# Mutating a minibinder against SpoVG

A phenylalanine on a β-strand of the putative septation protein SpoVG, from an Acidobacteriota bacterium, offers its ring to an 82-residue helical minibinder. All structures and changes in binding described here are computed, not measured.

Target sequence: MEITDVKVIPVEDEKLKAFVSIVFDQCFVVTDIKVIHGPKGLFVSMPSKKRKDGTFKDIAHPLNNQMRQYLEEKVLTVYRQQVAGQAPTPAAPPGGAAPSGSPQGSGGGAGPSSGPEQAPSS

Starting binder: HSSDEDEEEELSDYIFFMMRLLIIAQQQGTDAMIAAYNAASKKKRRRMKRLHRRFRKYEPAFREQFPDNPEAVEALIRLLEQ

Structure prediction before any mutation:
């Protein structure tokens, strides 16, 4: 079972960072997933429902640690790429001494911010 | 009482309504998305139209996330604006 698509809509908030939907094998979707900034950093919140006895139960969740890690890595990788794509371009690109730093016009504005910071360790 | 928490819940409802329909369009085509929209209750469609007006600033994010099917994104926006 493979994650074949991850849709991320970032939010400007201190704790809730994004809304997420995941598609498995191009044929099954899990919605109501969130990226949350907790005390120990970002984590992925699986959809849950409050039961009548006051407890919460995940309605979709990984069954083992390998799947949990795979899911979290996929989601957080896409989230970080999306956030970097929306962030302002850094004022100083790598390699530094570009004389044309001001006129960054046609088509290139988003490209530099997505390249260097989005390269996950492979 | 915090109206910010109510707004977060409403934003969540809106975002996942949009994502669900656009994923249907991606997997099954724009006509399937329109059919799914029309299959939702009249009450739900009215609520989502109201939320869409409040959360229009997220339209660019949906265009960014579904770049291969801009026709579906615009069709859904038009349905919500009717």
């Amino acid at each position: 079972m493979e994650i074949t698509d991850v849709k991320v809509i970032p939010v400007e908030d201190e704790k809730l960072k994004a809304f997420v939907s995941i598609v498995f094998d191009q044929c099954f979707v899990v919605t109501d997933i969130k990226v949350i900034h907790g005390p120990k950093g970002l984590f992925v919140s699986m959809p849950s429902k409050k039961r009548k006895d006051g407890t919460f139960k995940d309605i979709a969740h990984p069954l083992n640690n390998q799947m949990r890690q795979y899911l979290e890595e996929k989601v957080l990788t896409v989230y970080r790429q999306q956030v970097a794509g929306q962030a302002p371009t850094p004022a100083a690109p790598p390699g530094g001494a570009a004389p044309s730093g001001s006129p960054q016009g046609s088509g290139g504005g988003a490209g530099p911010s997505s390249g260097p910071e989005q390269a996950p360790s492979s | 009482h915090s109206s910010d928490e109510d707004e977060e819940e409403e934003l969540s409802d809106y975002i996942f309504f949009m994502m669900r329909l656009l994923i249907i369009a991606q997997q099954q085509g724009t006509d399937a998305m329109i059919a799914a929209y029309n299959a939702a209750s009249k009450k739900k469609r009215r609520r989502m139209k109201r939320l869409h007006r409040r959360f229009r600033k997220y339209e660019p994010a949906f265009r960014e996330q579904f770049p291969d099917n801009p026709e579906a994104v615009e069709a859904l926006i038009r349905l919500l604006e009717q």

That ring, target F19, meets L11, S12, I15, F16 and M19 of the binder's first helix. The binder's third helix covers target I9 and hydrogen-bonds to the neighboring strand backbone through Q65. Each candidate is made from the best design so far, called the reference, and compared with it.

1. The binder with I15L and Q65N is predicted to underperform the reference by a wide margin. L15 still touches target I9 and F19. The shorter N65 keeps its backbone hydrogen bonds but no longer reaches target I9 or Q82, and some first-helix packing also disappears. Either mutation could be responsible.

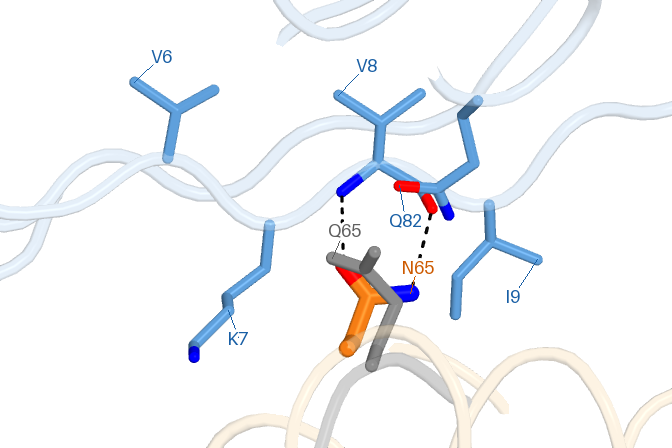
Q65N near target K7, V8, I9 and Q82, with the old side chain gray, the new one orange and target residues blue. These views use one predicted model apiece and draw its polar contacts as dashes; the discussion ignores those that don't recur across predictions.

2. Q65W and F66E likely make the binder far looser than the reference, according to the prediction. In the reference, Q65 lies along target K7, V8 and I9, while F66, in the following loop, leans on target K7. The candidate has no reliable placement, so crowding by tryptophan and loss of aromatic packing are only possible explanations.

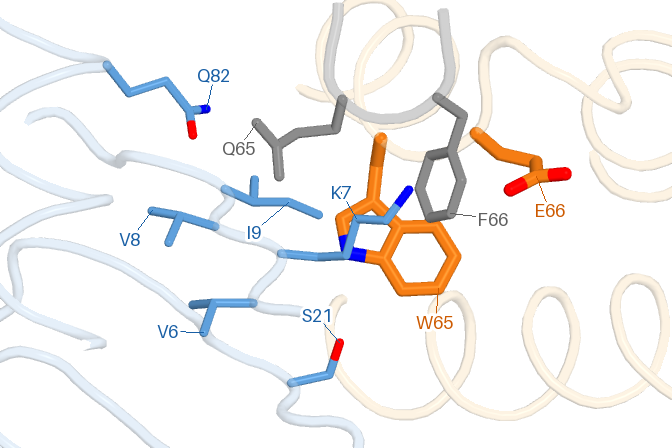
Q65W and F66E beside target K7, V8, I9 and Q82.

3. On this prediction, S12A and E64R would make binding stronger. A12 touches target F19 as serine did, and alanine generally suits both a helix and a nonpolar neighbor better. In the third helix, R64 grazes target Q82, whereas E64 had no lasting contact. Their contributions cannot be separated, and both enter the reference.

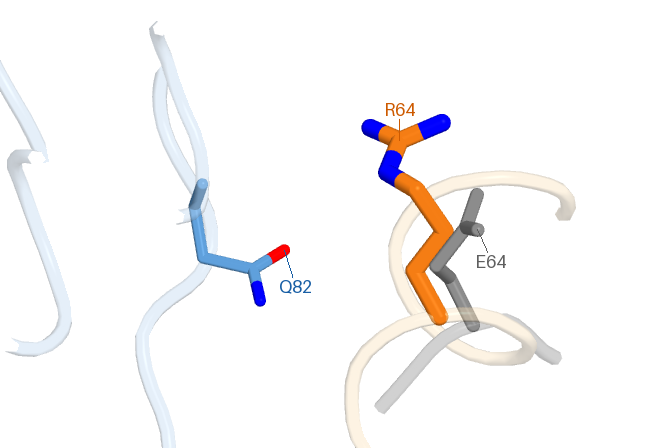
E64R beside target Q82.

4. Basically, F16V and M19Y push predicted binding sharply downward. Binder F16 normally covers target F19, T31 and D32, and M19 fits among target K7, I9, F19 and V20. No dependable complex emerges. Valine may leave a gap, or the rigid tyrosine may not fit where flexible methionine does.

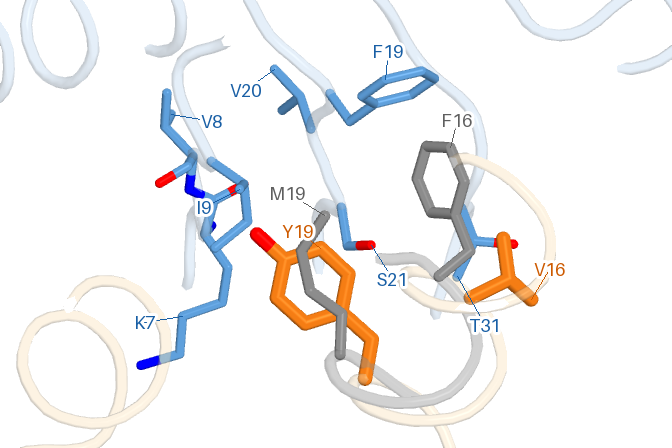
M19Y and F16V among target K7, I9, F19, V20 and T31.

5. In the R64K, Q65A variant, the modelled bond with the target is about as strong as in the reference. A65 keeps only a backbone hydrogen bond to target K7, while K64 rests against target Q82 and hydrogen-bonds to its backbone. Either the glutamine side chain is dispensable or lysine compensates for it. The reference is unchanged.

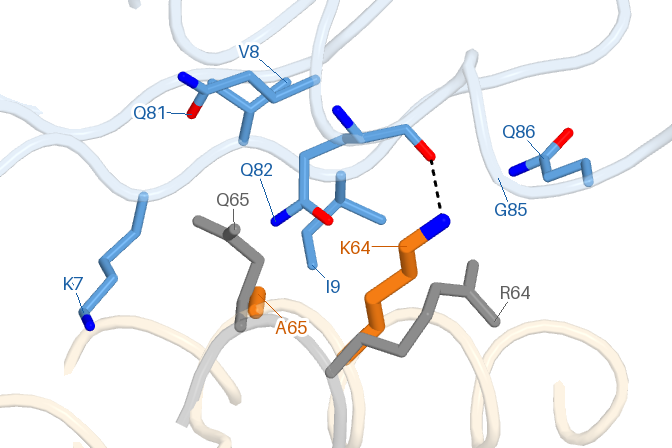
Q65A and R64K near target K7, V8, I9 and Q82.

6. A12M and M19F seem to diminish predicted affinity greatly. M12 still meets target F19, and the binder's new phenylalanine keeps methionine's partners and adds target S21. However, binder I23 and Q26 lose hold of target K7, suggesting that added bulk displaces neighboring side chains.

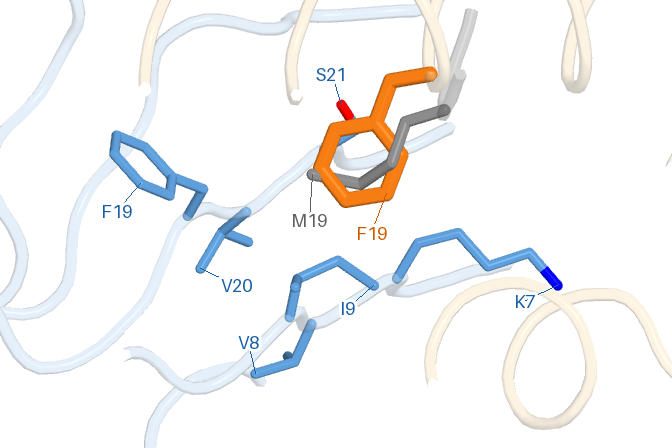
M19F among target K7, I9, F19, V20 and S21.

7. The binder with Q26R and Y58R is expected to fall far short of the reference. Binder Q26, in the first helix, had hydrogen-bonded to target D5 and K7, and Y58, in the third, had touched target V11. The new arrangement is uncertain. Repulsion between R26 and target K7 is plausible, as is a cost from removing the aromatic ring.

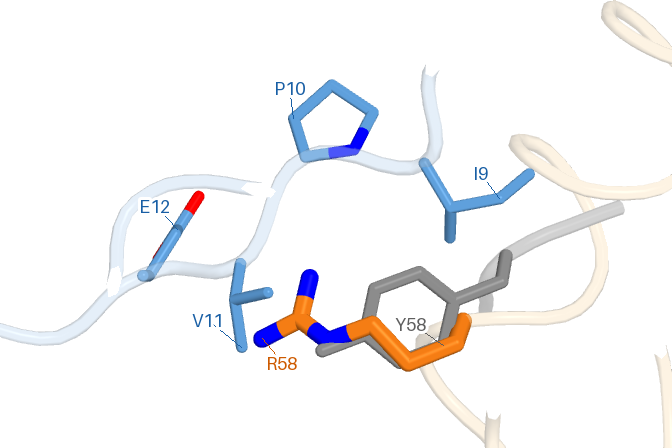
Y58R near target I9, P10, V11 and E12.

8. I15S and Q65R likely make a much looser binder in the computed comparison. Serine removes a hydrophobic side chain from against target I9 and F19, and arginine puts a long, positive one where glutamine adjoined target K7. Both could hurt, but the candidate cannot be positioned reliably enough to tell.

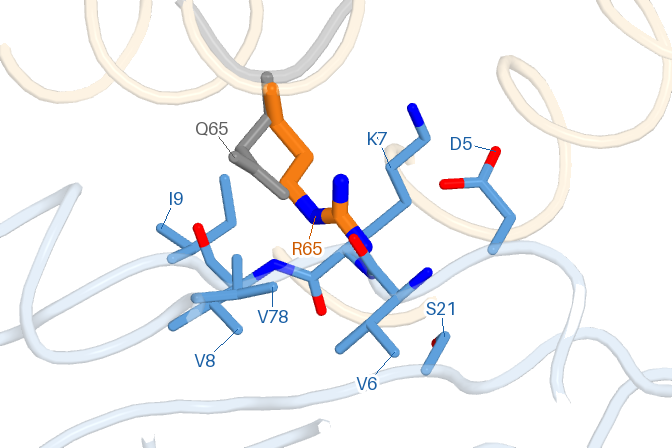
Q65R, with the variant laid onto the earlier design's pose, near target D5, K7, V8 and I9.

9. On this prediction, Q26E and A61N would strengthen binding. E26 replaces neutral hydrogen bonds with a salt bridge to target K7, although it also lies near the negative target D5. Binder position 61 trades contact with target I9 for a hydrogen bond to the backbone of target P10. Binder Y58 and R64 gain bonds to the target backbone at E12 and G85, while Q65 loses its bond to target K7. The new polar pairings may outweigh the costs, and both mutations are carried forward.

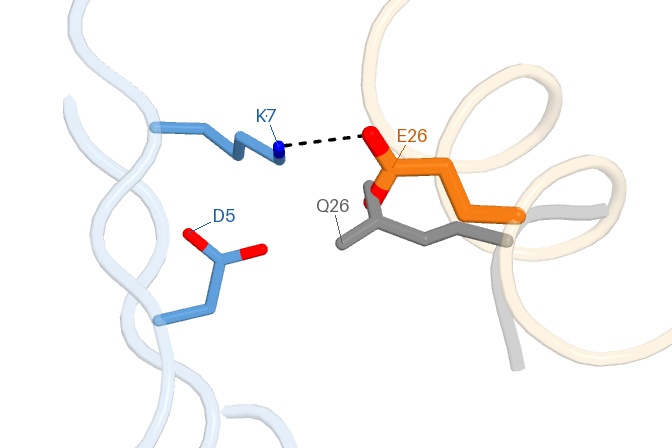
Q26E beside target D5 and K7.

10. E8R and M19I push computed binding steeply downward. R8, early in the first helix, stays against target L16 and adds a salt bridge to target D13. Of methionine's partners, however, I19 retains only target I9, and binder K57 and Y58 lose their links to target E12. The shorter, branched isoleucine probably fills this space poorly.

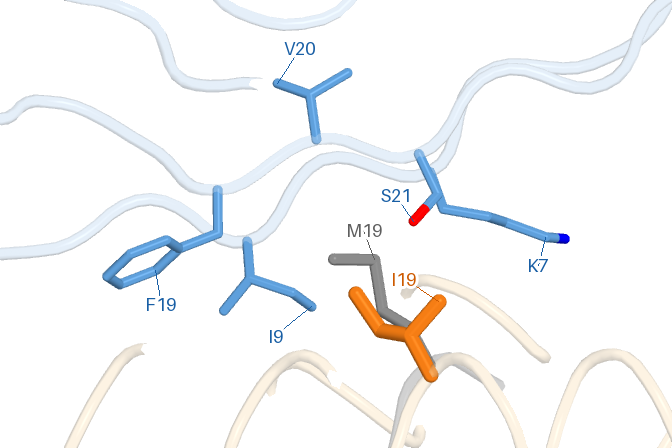
M19I among target K7, I9, F19 and V20.

11. In the I23V, R64A variant, the predicted bond with the target is weaker than in the reference. V23 still touches target K7. Arginine had stretched along target Q82, G85 and Q86, hydrogen-bonding to the backbone, whereas A64 touches only target Q86. That lost reach is the more visible explanation, though valine may contribute.

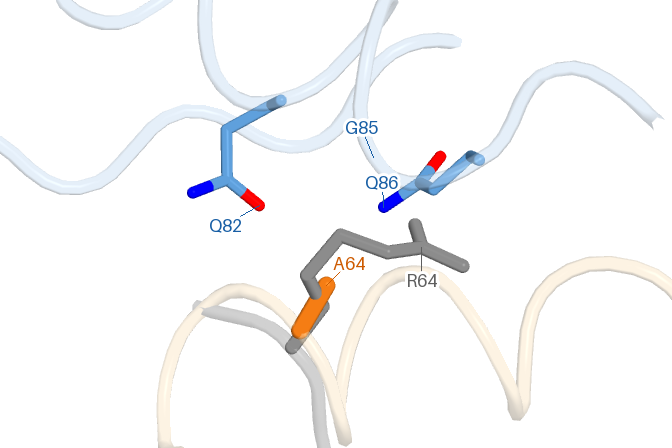
R64A near target Q82, G85 and Q86.

12. Q27N, I34V and D68K seem to diminish modelled affinity. Binder position 27 only brushes target Q26, before and after. Positions 34, in the second helix, and 68, in a loop, make no persistent contact. Links to target E12 and Q82 are lost elsewhere, but the mutated residues' own contacts do not explain the result.

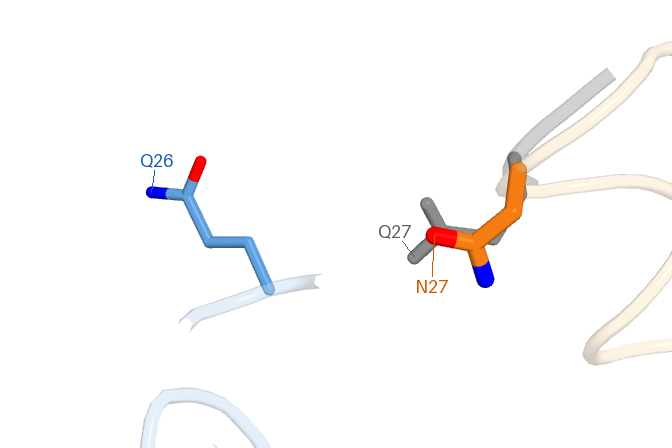
Q27N beside target Q26.

13. The binder with E8R, M19I and E59R is predicted to underperform the reference severely. R8 again pairs with target D13, and I19 again gives up target K7, F19 and V20. Position 59, in the third helix, engages the target with neither charge, and adding E59R does not rescue the pair from candidate 10.

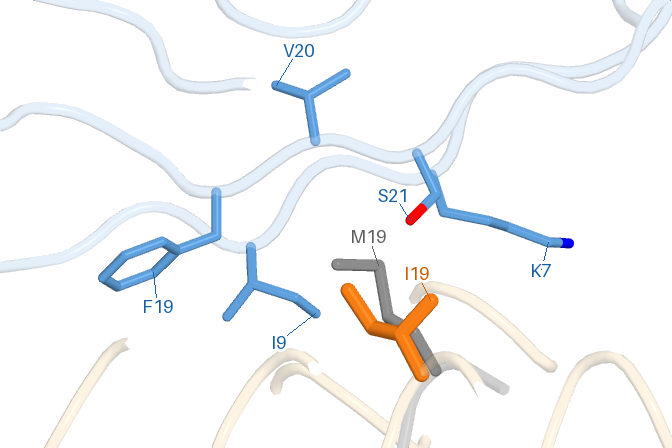
M19I near target K7, I9, F19, V20 and S21.

14. E26F and F62Y are expected to make the binder far looser than the reference. Phenylalanine cannot keep the salt bridge to target K7, and tyrosine adds a polar hydroxyl to a third-helix ring that lay against target I9. Without a trustworthy model of this complex, either explanation remains an inference.

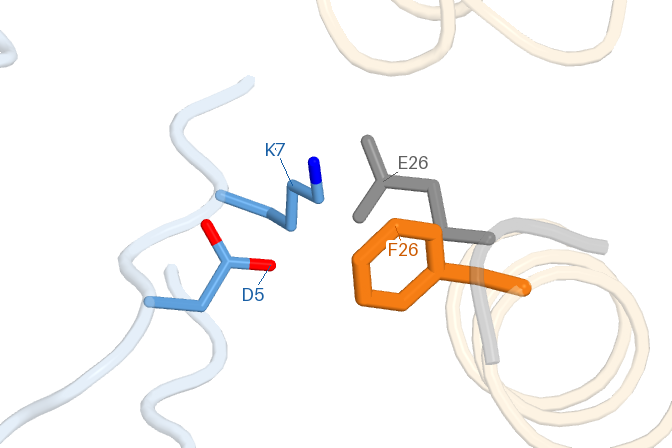
E26F beside target D5 and K7.

15. On this prediction, R64L and Q65E would make binding much weaker. L64 loses arginine's hydrogen bond to target G85 and scarcely reaches target Q86. E65 keeps most of glutamine's contacts and hydrogen-bonds to target Q82, but partly burying a charge beside target V8 and I9 may be costly.

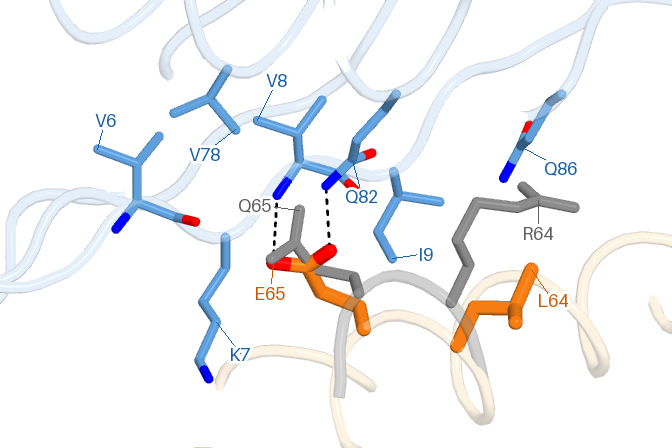
Q65E and R64L near target K7, V8, I9, Q82 and Q86.

16. Basically, M19F and F66L push predicted binding far downward. The ring at binder position 19 gains target V8 and S21 but loses target F19, and L66 makes only glancing contact with target K7. Bonds from the third helix to target P10 and E12 also vanish. As in candidate 6, the ring may disturb the surrounding fit, though it is never tested alone.

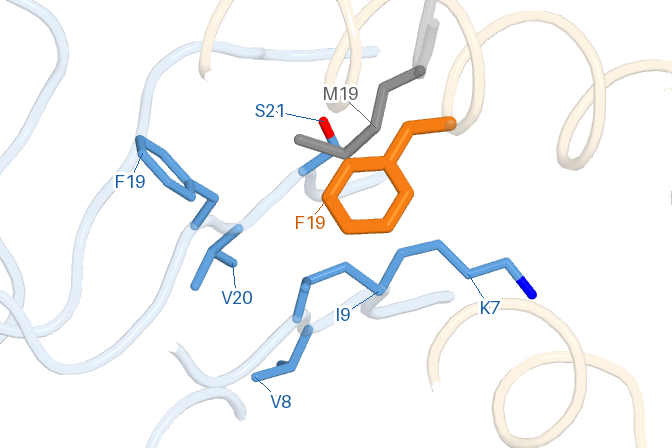
M19F among target K7, V8, I9, V20 and S21.

17. In the E8R, R20D, T30I variant, the computed bond with the target is stronger than in the reference. R8 keeps target L16 and forms the salt bridge to target D13, this time with binder M19 intact. D20 now skims target T31, while position 30, in the second helix, remains without a stable contact. Charge pairing is a plausible source of the gain, and the result points to M19I as the liability in candidates 10 and 13. All three mutations are kept.

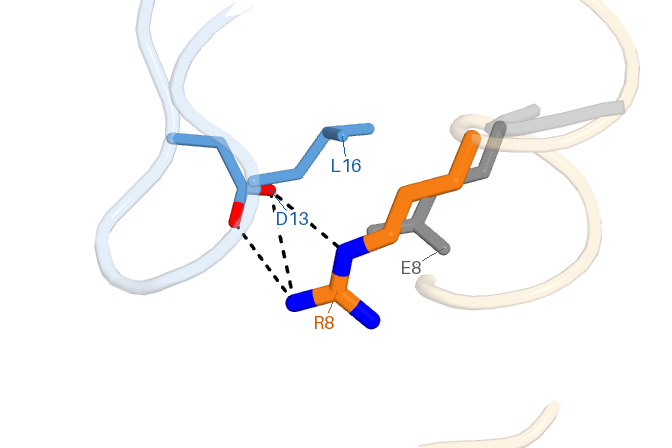
E8R beside target D13 and L16.

18. L11Q, Y58A and F62D seem to diminish predicted affinity drastically. The original side chains formed a hydrophobic cover over target I9, V11 and F19. The binder now sits differently, with the replacements meeting target T55, F56 and L63. The cover therefore probably helps to locate the binder on its site.

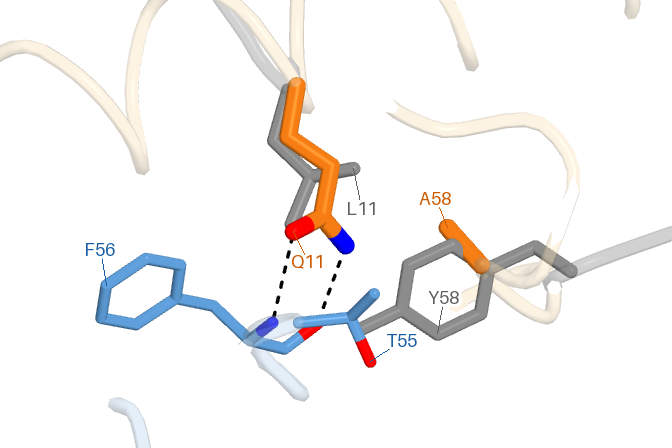
L11Q and Y58A near target T55 and F56, with the old binder laid onto the new pose.

19. The binder with N38E and N61D is predicted to underperform the reference. Position 38, in the second helix, has no regular partner in either form. D61 touches target I9 and hydrogen-bonds to target Q86, but the bond to the backbone of target P10 is lost, along with links to target E12. A likely reason is that aspartate, unlike asparagine, cannot donate a hydrogen bond to a backbone carbonyl.

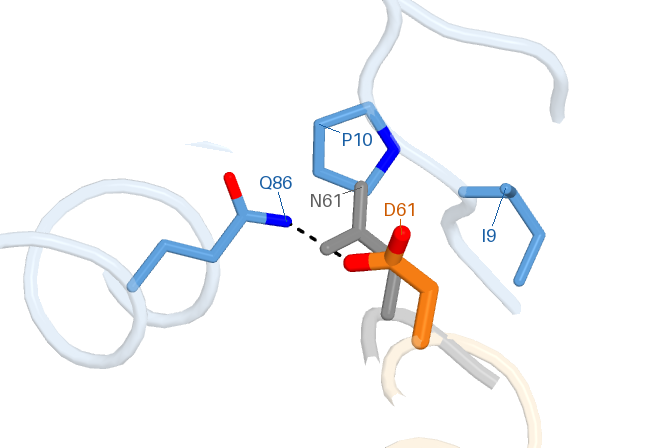
N61D near target I9, P10 and Q86.

The best design overall is candidate 17, which carries E8R, S12A, R20D, Q26E, T30I, A61N and E64R. It is predicted to bind far better than the starting binder, and its interface is modelled with confidence.

Final binder: HSSDEDEREELADYIFFMMDLLIIAEQQGIDAMIAAYNAASKKKRRRMKRLHRRFRKYEPNFRRQFPDNPEAVEALIRLLEQ

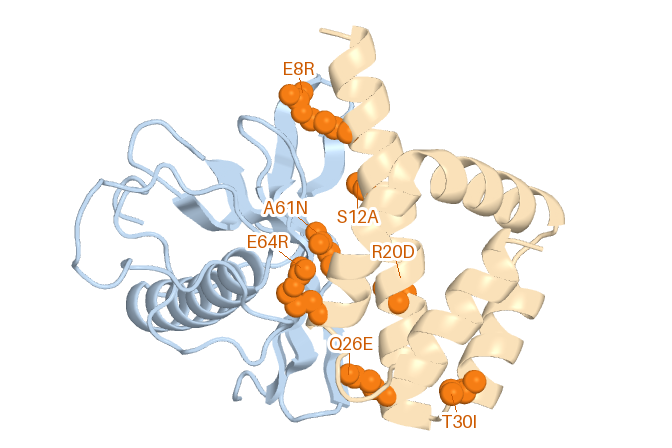
The whole final complex, with the target pale blue, the binder pale orange and side chains that differ from the start as orange spheres.

The predictions favor a hydrophobic center over target I9, V11 and F19, supplied by binder L11, I15, F16, M19, Y58 and F62, with a small alanine at position 12. Flexible methionine appears to suit position 19, since every candidate with an aromatic or branched replacement fares much worse. Because mutations always come in groups, these assignments are inferences.

Around that center, the predictions favor complementary charges: binder R8 for target D13, K57 for target E12, and E26 for target K7, which binder I23 and F66 also flank. They also favor hydrogen-bond donors that reach the target backbone, notably binder N61 and the long R64. At binder position 65, glutamine fits and alanine is tolerated alongside K64, whereas candidates with asparagine, tryptophan or a charged residue do poorly. The changes to avoid are shrinking the hydrophobic center or making it polar, crowding position 19, and removing the side chains that pair with the target's charges and backbone.